Client: What is the target, and where does the binder sit on it?

Consultant: It is an outer membrane beta-barrel domain protein from Flavobacteriales. The modelled site spans strands rich in aromatic side chains and their neighbouring loops.

Client: The binder is a nanobody, and both chains are numbered sequentially, without an antibody scheme.

The target: MKKRIIKTFCLCLLSLGISAQNKFKIALDAGYTYSVLNGNLSNQIDSKYSGRYGFGVNLAGEYMVWKTLFVTTGVSFLQKNYKYKRTGTHSGWYSDYTNNFLSFPLMVGGYILNNPHESKGVWIRIAGGMYSEYWLSRKFDGQYPVFGELQPNNTFPYVEVSDTYDFKKNENQLNRFGYGLQGQVQLGYSFKKFDVYGAYNYQYGLSDINLTNKDKAMKEALCSYMISVGVFYKFD

The starting binder: QVQLQESGGGLVQPGGSLRLSCAASGSVYFIINYGWYRQPPGKQREWVATIIRNGEKKYADSVKGRFAISRDNAKNTVYLQMNDLKPEDTAVYYCNALAPGGYSWGQGTQVTVSS

The two are predicted to dock like this:
């Protein structure tokens, strides 16, 4: 088994070495994200997760492997923000979460209209694969009821609270490492040395953000899309 | 998610003092408010005191000036100092905590003020 794995790995490396004569490009894009925590709230009274906007930046490399097919990888800074809120009579109760991630996609894809390495003009590409991510920081801003006597409206007064999550002091609660599936569609225009493009990326989280959750039905994972614009620079 | 354990209850003479403790464990980082409630014999549970993450404190009128709520963040413990105790303060005292997902309650500790 190890000999076959080593031979397969060597053949893949040799293919990349041979494909070093193929076209390569580097991309930088930036845009906005929209994220929501995908989870089961059936054990919570009058609760809802809502999506929130953030921003992101992608630095990616594309390596053409065969005809219109490519492999792409890189590093991204992504905000994956979301809201928790109560509904009904406690609708003043909410938490706005601001989460910053480093994301490391690995995808394969193809150009489905034109190849920008071979022609100028409009092109379309799609890609799919996986990402891994590291949770850089988490903040919350929220409004919460204060225990006490009811207000005349059968409500409690609210207090605003903001704080930053300390991963080091709370290392057994939230999972800093995450992973999931990623899909991409890009529409661009090729000039000779560079392209301009718009991109749609979707990340579907597979990993539970909670380390303490033992019930798979209660798994919580982040889902995000990003709409961005950027430039490719072609090396050839 | 958050577990709470009260302690410090007991029997005390009128005019005496007790200090209740509430130790929190589990997902304690996200606790926004701690509160003390009490349930007198044959009566509904009633609010006593609250301490908010920002340090603000609130008290029921019946205990103002006699009770003091405080917290020790290093120990994740909330205290209720009860002074000048009266027979009407006799109750089971409950600690609770609010976090962004709901409330947690302790099992309670008995306080009896009697001659």
């Amino acid at each position: 088994m190890k000999k076959r794995i080593i031979k397969t790995f060597c053949l893949c490396l040799l293919s990349l070495g041979i494909s070093a004569q193929n076209k390569f490009k580097i991309a930088l894009d930036a845009g906005y994200t929209y994220s929501v925590l995908n989870g089961n709230l059936s054990n919570q009274i009058d609760s809802k997760y809502s999506g929130r906007y953030g921003f992101g930046v992608n630095l990616a490399g594309e390596y053409m492997v065969w005809k219109t097919l490519f492999v792409t990888t890189g590093v991204s800074f992504l905000q994956k923000n979301y809201k928790y809120k109560r509904t009904g009579t406690h609708s003043g109760w909410y938490s706005d979460y601001t989460n910053n991630f480093l994301s490391f996609p690995l995808m394969v894809g193809g150009y489905i209209l034109n190849n920008p390495h071979e022609s100028k003009g409009v092109w379309i590409r799609i890609a799919g694969g996986m990402y891994s991510e590291y949770w850089l920081s988490r903040k919350f801003d929220g409004q919460y009821p204060v225990f006490g006597e009811l207000q005349p409206n059968n409500t409690f007064p609210y207090v605003e609270v903001s704080d930053t999550y300390d991963f080091k002091k709370n290392e057994n609660q939230l999972n800093r490492f995450g992973y999931g599936l990623q899909g991409q569609v890009q529409l661009g225009y090729s000039f000779k040395k560079f392209d301009v493009y718009g991109a749609y990326n979707y990340q579907y989280g597979l990993s539970d953000i909670n380390l303490t959750n033992k019930d798979k039905a209660m798994k919580e994972a982040l889902c995000s899309y990003m709409i961005s614009v950027g430039v490719f620079y072609k090396f050839d | 998610q958050v577990q709470l354990q009260e302690s410090g209850g007991g029997l005390v003479q009128p005019g005496g003092s007790l200090r209740l403790s509430c130790a929190a464990s589990g997902s304690v980082y996200f606790i926004i408010n701690y509160g003390w409630y009490r349930q007198p014999p044959g009566k509904q549970r009633e609010w006593v005191a609250t301490i908010i993450r920002n340090g603000e404190k609130k008290y029921a009128d019946s205990v103002k000036g006699r009770f003091a709520i405080s917290r020790d963040n290093a120990k994740n413990t909330v205290y209720l100092q009860m002074n000048d105790l009266k027979p009407e303060d006799t109750a089971v005292y409950y600690c609770n905590a609010l976090a962004p997902g709901g409330y947690s309650w302790g099992q309670g500790t008995q306080v009896t003020v009697s001659s």

Consultant: All structures and binding effects here are computed and would need experiments to confirm them.

Client: What's the binding outcome of phenylalanine in place of Asn33, in the binder's CDR1?

Consultant: No meaningful predicted shift. A hydrogen bond to the backbone of target Pro145 gives way to packing against Val146, apparently an even trade. The start remains the running best.

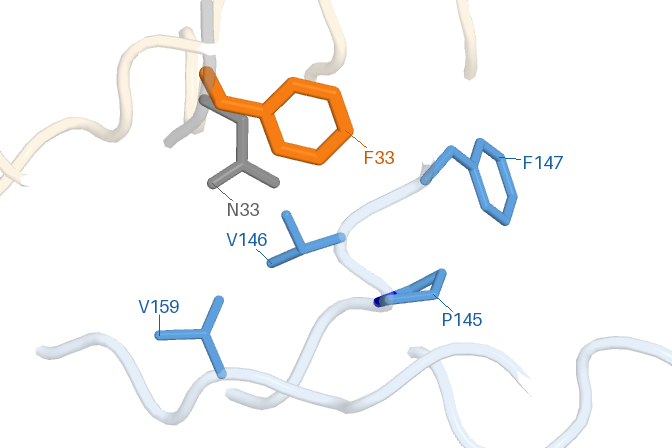
Phenylalanine in place of Asn33 near target Pro145 and Val146, with the old side chain gray, the new one orange and target residues blue. Throughout, dashed lines are the polar contacts of just the one model drawn; the discussion ignores those that don't recur across predictions.

Client: How does leucine in place of Pro100, in CDR3, affect binding strength?

Consultant: Predicted strength is about the same. Packing moves from target Tyr144 to Tyr84. Binder Arg53 gains target Phe140, while CDR1 loses some contacts, so the changes may cancel. The swap is dropped.

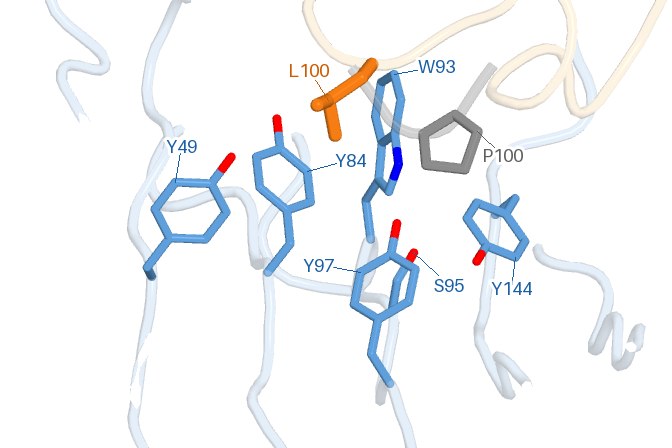
Leucine in place of Pro100, with target Tyr84 and Tyr144.

Client: What consequence does leucine in place of Tyr29, in CDR1, have?

Consultant: Predicted binding becomes far weaker. Tyrosine lies against target Thr164, Tyr165 and Asn170 and hydrogen-bonds to the Thr164 backbone. The mutant cannot be placed reliably, so I can only infer that hydrophobicity alone is insufficient here.

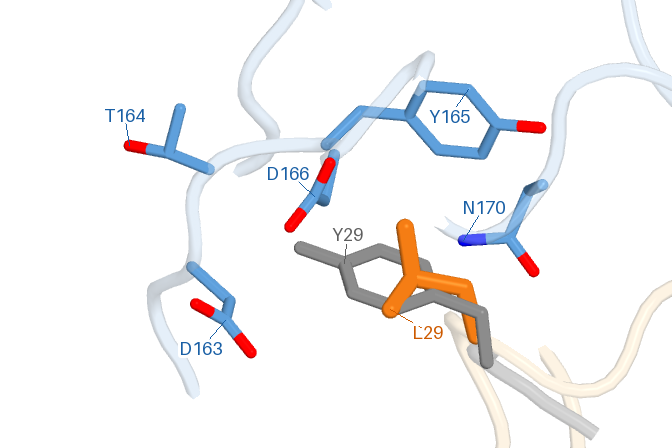
Leucine in place of Tyr29, with target Thr164, Tyr165 and Asn170.

Client: Does valine in place of Tyr29 hurt or help?

Consultant: It hurts, by prediction. Valine still meets target Tyr165, and its backbone bonds to Gln173, but the Thr164 and Asn170 contacts vanish. It probably covers too little of the ring's footprint.

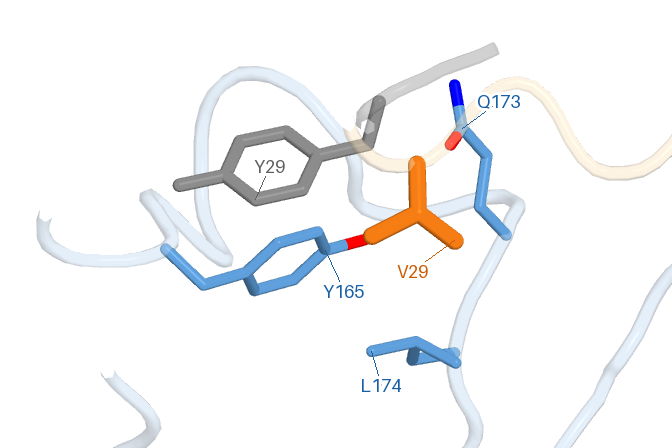
Valine in place of Tyr29 near target Tyr165 and Gln173, with the old binder laid onto the new pose.

Client: Can isoleucine in place of Lys58, in CDR2, be regarded as beneficial?

Consultant: No, it is predicted to be inconsequential. Lysine rests against target Val146, which isoleucine only grazes, suggesting that this contact contributes little. Lysine stays.

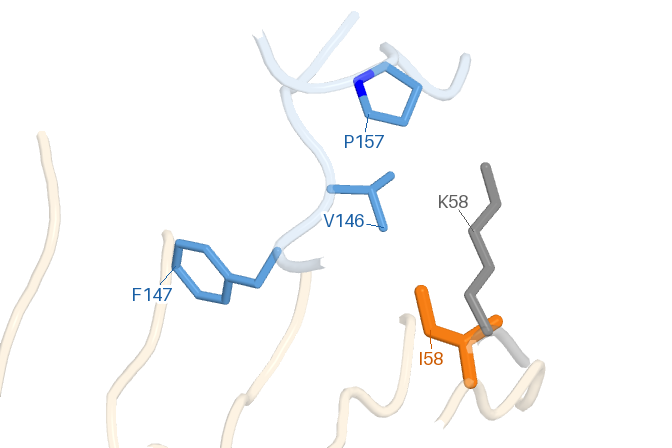
Isoleucine in place of Lys58, with target Val146, Phe147 and Pro157.

Client: What comes of glutamine in place of Ser27, in CDR1?

Consultant: No real change in computed binding. Serine hardly reaches target Gln173, whereas glutamine hydrogen-bonds to Thr212, and binder Arg53 picks up target Phe140. The new bond may merely replace one to water. The start is still the running best.

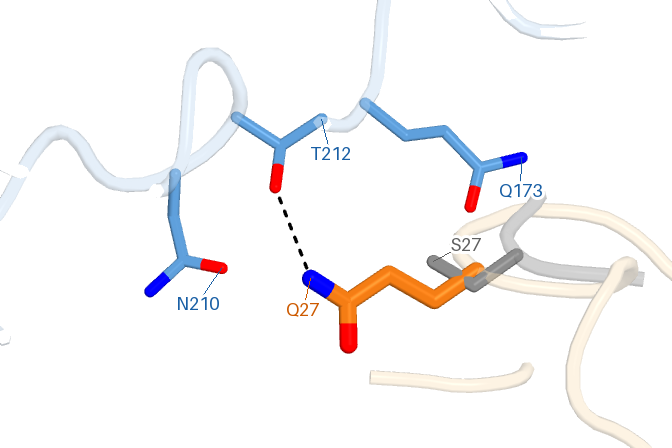
Glutamine in place of Ser27, with target Gln173 and Thr212.

Client: Identify the impact of glutamate in place of Leu98, in CDR3.

Consultant: Predicted binding strength drops sharply. Leucine nestles among target Trp93, Tyr144, Pro145 and Phe147. The mutant has no trustworthy bound structure, but burying a charge in such a nonpolar cluster would likely be costly.

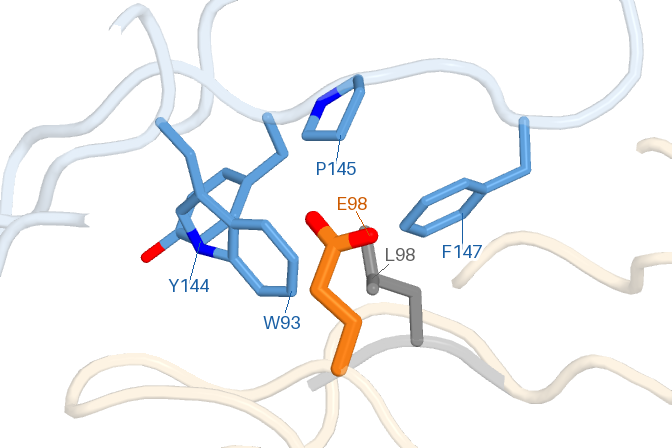
Glutamate in place of Leu98, with target Trp93, Tyr144, Pro145 and Phe147.

Client: What does glycine in place of Tyr29 do to binding?

Consultant: It is expected to become weaker. Glycine removes the side chain that meets target Thr164, Tyr165 and Asn170, and may also loosen CDR1. The mutant's placement is too uncertain to describe new contacts.

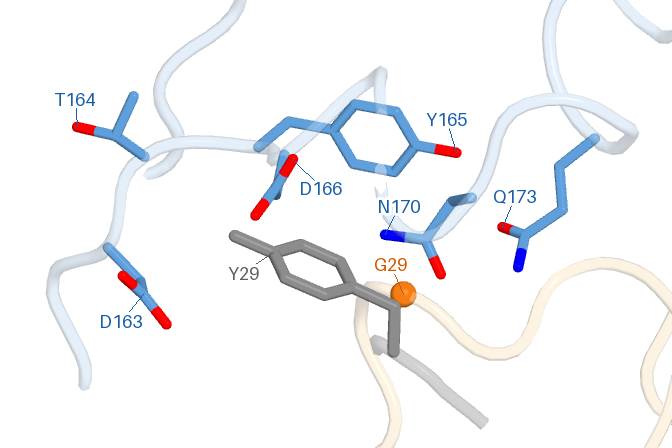
Glycine in place of Tyr29, with target Thr164, Tyr165 and Asn170.

Client: Say whether glutamate in place of Gly101, in CDR3, hurts or helps.

Consultant: It helps greatly in the predictions, and this mutant becomes the running best. Glycine only brushes target Gln44 and Tyr84. Glutamate bonds to both through its backbone, hydrogen-bonds to target Tyr49 and Tyr97, and lies against those tyrosines and Tyr84. Their hydroxyls plausibly suit its carboxylate, outweighing the like charge of nearby target Glu220. The backbones of binder Val28 and Tyr29 also gain bonds to target Gln173, so the benefit may extend beyond CDR3.

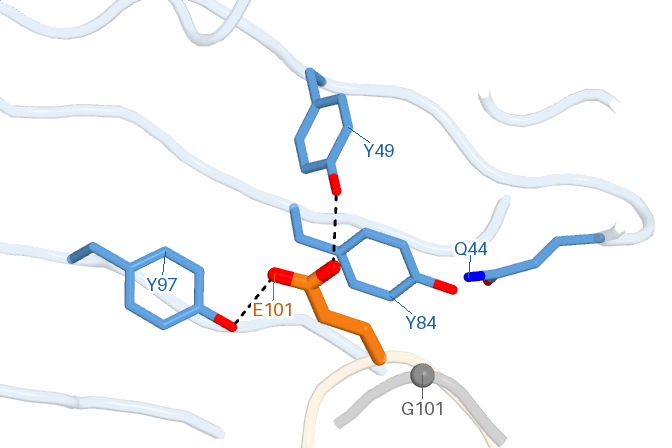
Glutamate in place of Gly101, with target Gln44, Tyr49, Tyr84 and Tyr97.

Client: On that background, is leucine in place of Ser27 beneficial?

Consultant: Yes, predicted binding improves, and leucine joins the running best. Serine scarcely contacts target Gln173 and Thr212, while leucine packs against Gln173 and Asn210. Even polar residues offer surface to cover, and leucine seems to fit it.

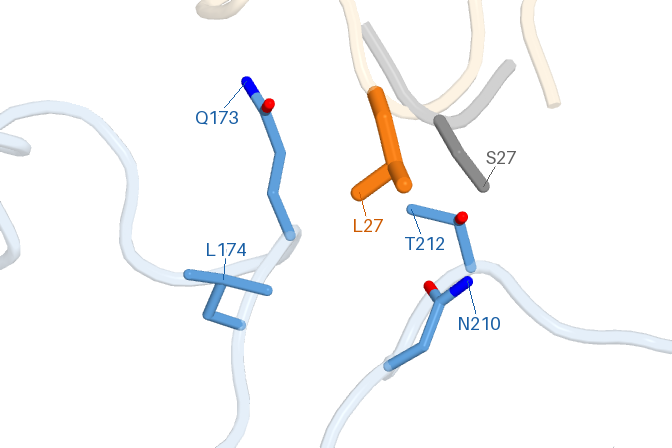
Leucine in place of Ser27, with target Gln173, Asn210 and Thr212.

Client: What's the outcome of leucine in place of Phe30, in CDR1?

Consultant: A reduction in predicted binding. Leucine keeps target Phe140 and Tyr165 but loses Leu174. Neighbouring contacts rearrange, with binder Leu27 leaving target Asn210. A broad ring probably fills this aromatic patch better, and phenylalanine stays.

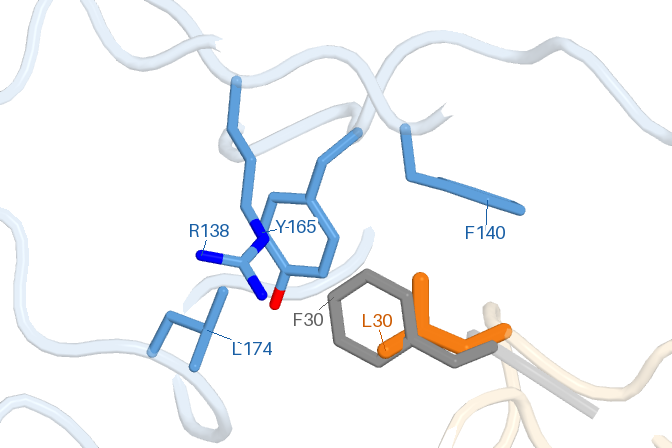
Leucine in place of Phe30, with target Phe140, Tyr165 and Leu174.

Client: What impact does glutamate in place of Leu27 have?

Consultant: Computed binding strength decreases, so leucine stays. Packing against target Gln173 and Asn210 is replaced by hydrogen bonds to Asn210 and Thr212, and CDR1 loses its backbone bonds to Gln173. Neither the new bonds nor added contacts with target Phe147 elsewhere appear to compensate.

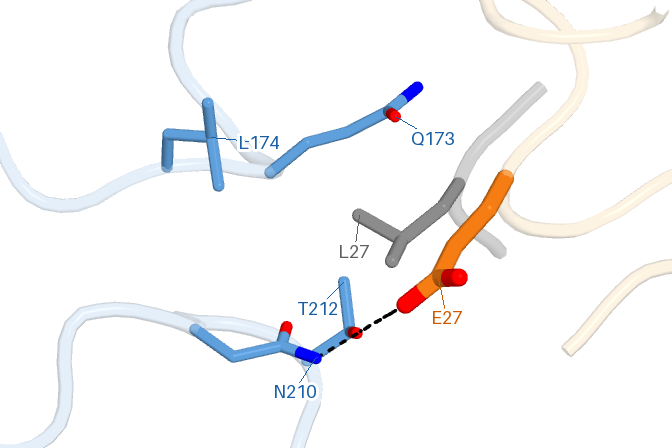
Glutamate in place of Leu27, with target Gln173, Asn210 and Thr212.

Client: What follows from glutamine in place of Tyr29?

Consultant: Modelled binding becomes weaker. In the running best, tyrosine also hydrogen-bonds to target Asp163. Glutamine loses that, though it bonds to Asn170 and the Thr164 and Asp166 backbones. CDR1 also lets go of target Gln173, Leu174 and Asn210, suggesting that the ring helps position the loop.

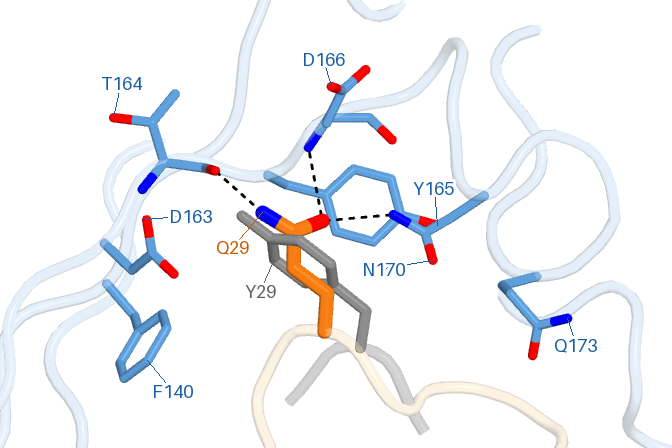
Glutamine in place of Tyr29, with target Asp163, Thr164, Asp166 and Asn170.

Client: Does aspartate in place of Tyr29 help or hurt?

Consultant: It is predicted to hurt. Aspartate forms a salt bridge with target Lys169 and bonds to Asn170, but sits near negatively charged Asp166 and gives up the packing against Thr164 and Tyr165. A charge pair seems a poor substitute for the ring, which stays.

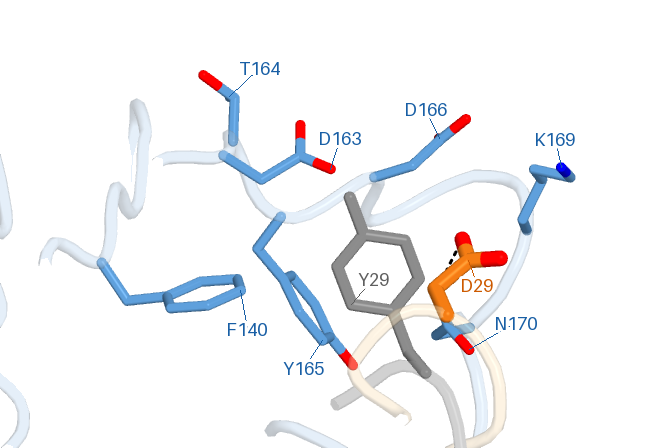
Aspartate in place of Tyr29, with target Asp166, Lys169 and Asn170.

Client: Can tyrosine in place of Phe30 be counted as beneficial?

Consultant: No, it makes little predicted difference. The ring retains target Phe140, Tyr165 and Leu174, and adds packing and a hydrogen bond with Arg138. The ring itself appears to be what counts. The running best is unchanged.

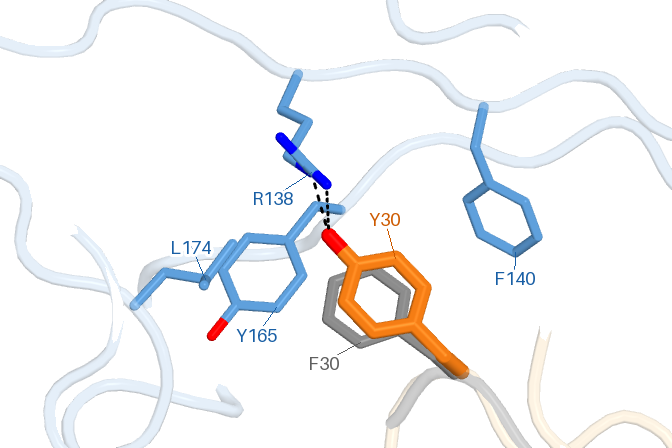
Tyrosine in place of Phe30, with target Arg138, Phe140, Tyr165 and Leu174.

Client: What's the binding outcome of tyrosine in place of Arg53, in CDR2?

Consultant: A predicted improvement, giving a new running best. A salt bridge with target Asp163 is exchanged for packing against Val161. Binder Tyr29 leaves target Thr164 and gains Phe140, while binder Phe30 shifts from target Tyr165 to Val161 and Asp163. Salt bridges compete with water, so covering nonpolar surface may be worth more, though the CDR1 shift could also contribute.

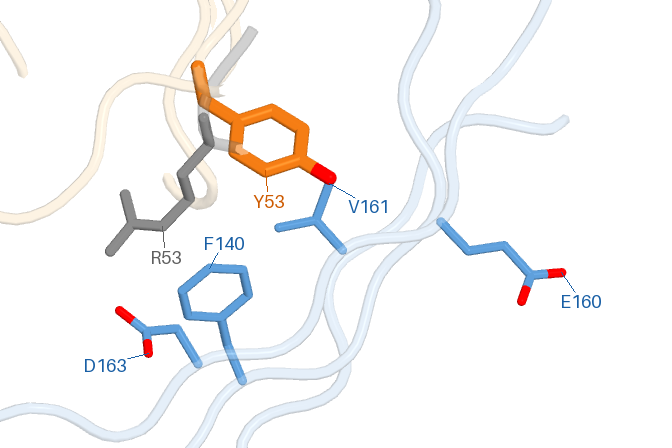
Tyrosine in place of Arg53, with target Phe140, Val161 and Asp163.

Client: How does valine in place of Ile52, in CDR2, affect binding strength?

Consultant: It is essentially unaffected in the predictions. Isoleucine leans on target Val146, and the shorter valine only skims it, so close packing there seems dispensable. Isoleucine is retained.

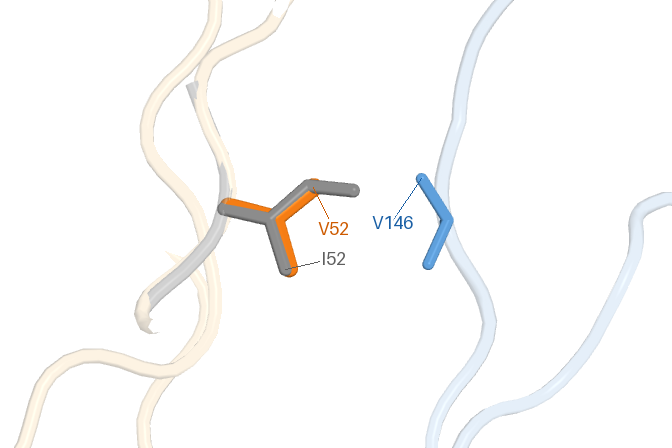
Valine in place of Ile52, with target Val146.

Client: Which design comes out best overall?

Consultant: The one with leucine in place of Ser27, tyrosine in place of Arg53 and glutamate in place of Gly101. It is predicted to bind far better than the start, with a confidently modelled interface.

Its sequence: QVQLQESGGGLVQPGGSLRLSCAASGLVYFIINYGWYRQPPGKQREWVATIIYNGEKKYADSVKGRFAISRDNAKNTVYLQMNDLKPEDTAVYYCNALAPEGYSWGQGTQVTVSS

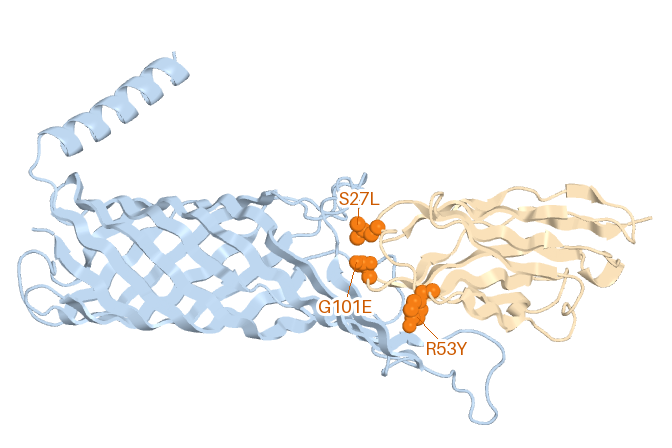
The whole final complex, with the target pale blue, the binder pale orange and side chains that differ from the start as orange spheres.

Client: So what does this target want from a binder?

Consultant: In CDR1, the predictions favor leucine at 27, against target Gln173, Leu174 and Asn210, and rings at 29 and 30, around target Phe140 and Tyr165. Tyrosine beats every replacement at 29, although no other aromatic is tried there, while phenylalanine and tyrosine both suit 30. In CDR2, they favor tyrosine at 53, over target Val161.

In CDR3, they favor leucine at 98, in the cluster around target Trp93 and Phe147, and glutamate at 101. In the final model that glutamate keeps target Tyr97 but otherwise pairs with Arg138, so its exact partners are less certain than its predicted benefit.

Binder positions 33, 52, 58 and 100 tolerate the swaps tried, without gain. The predictions argue against negative charge at 27 or 98, against removing the rings at 29 and 30, and against assuming that an extra hydrogen bond or salt bridge will repay lost packing.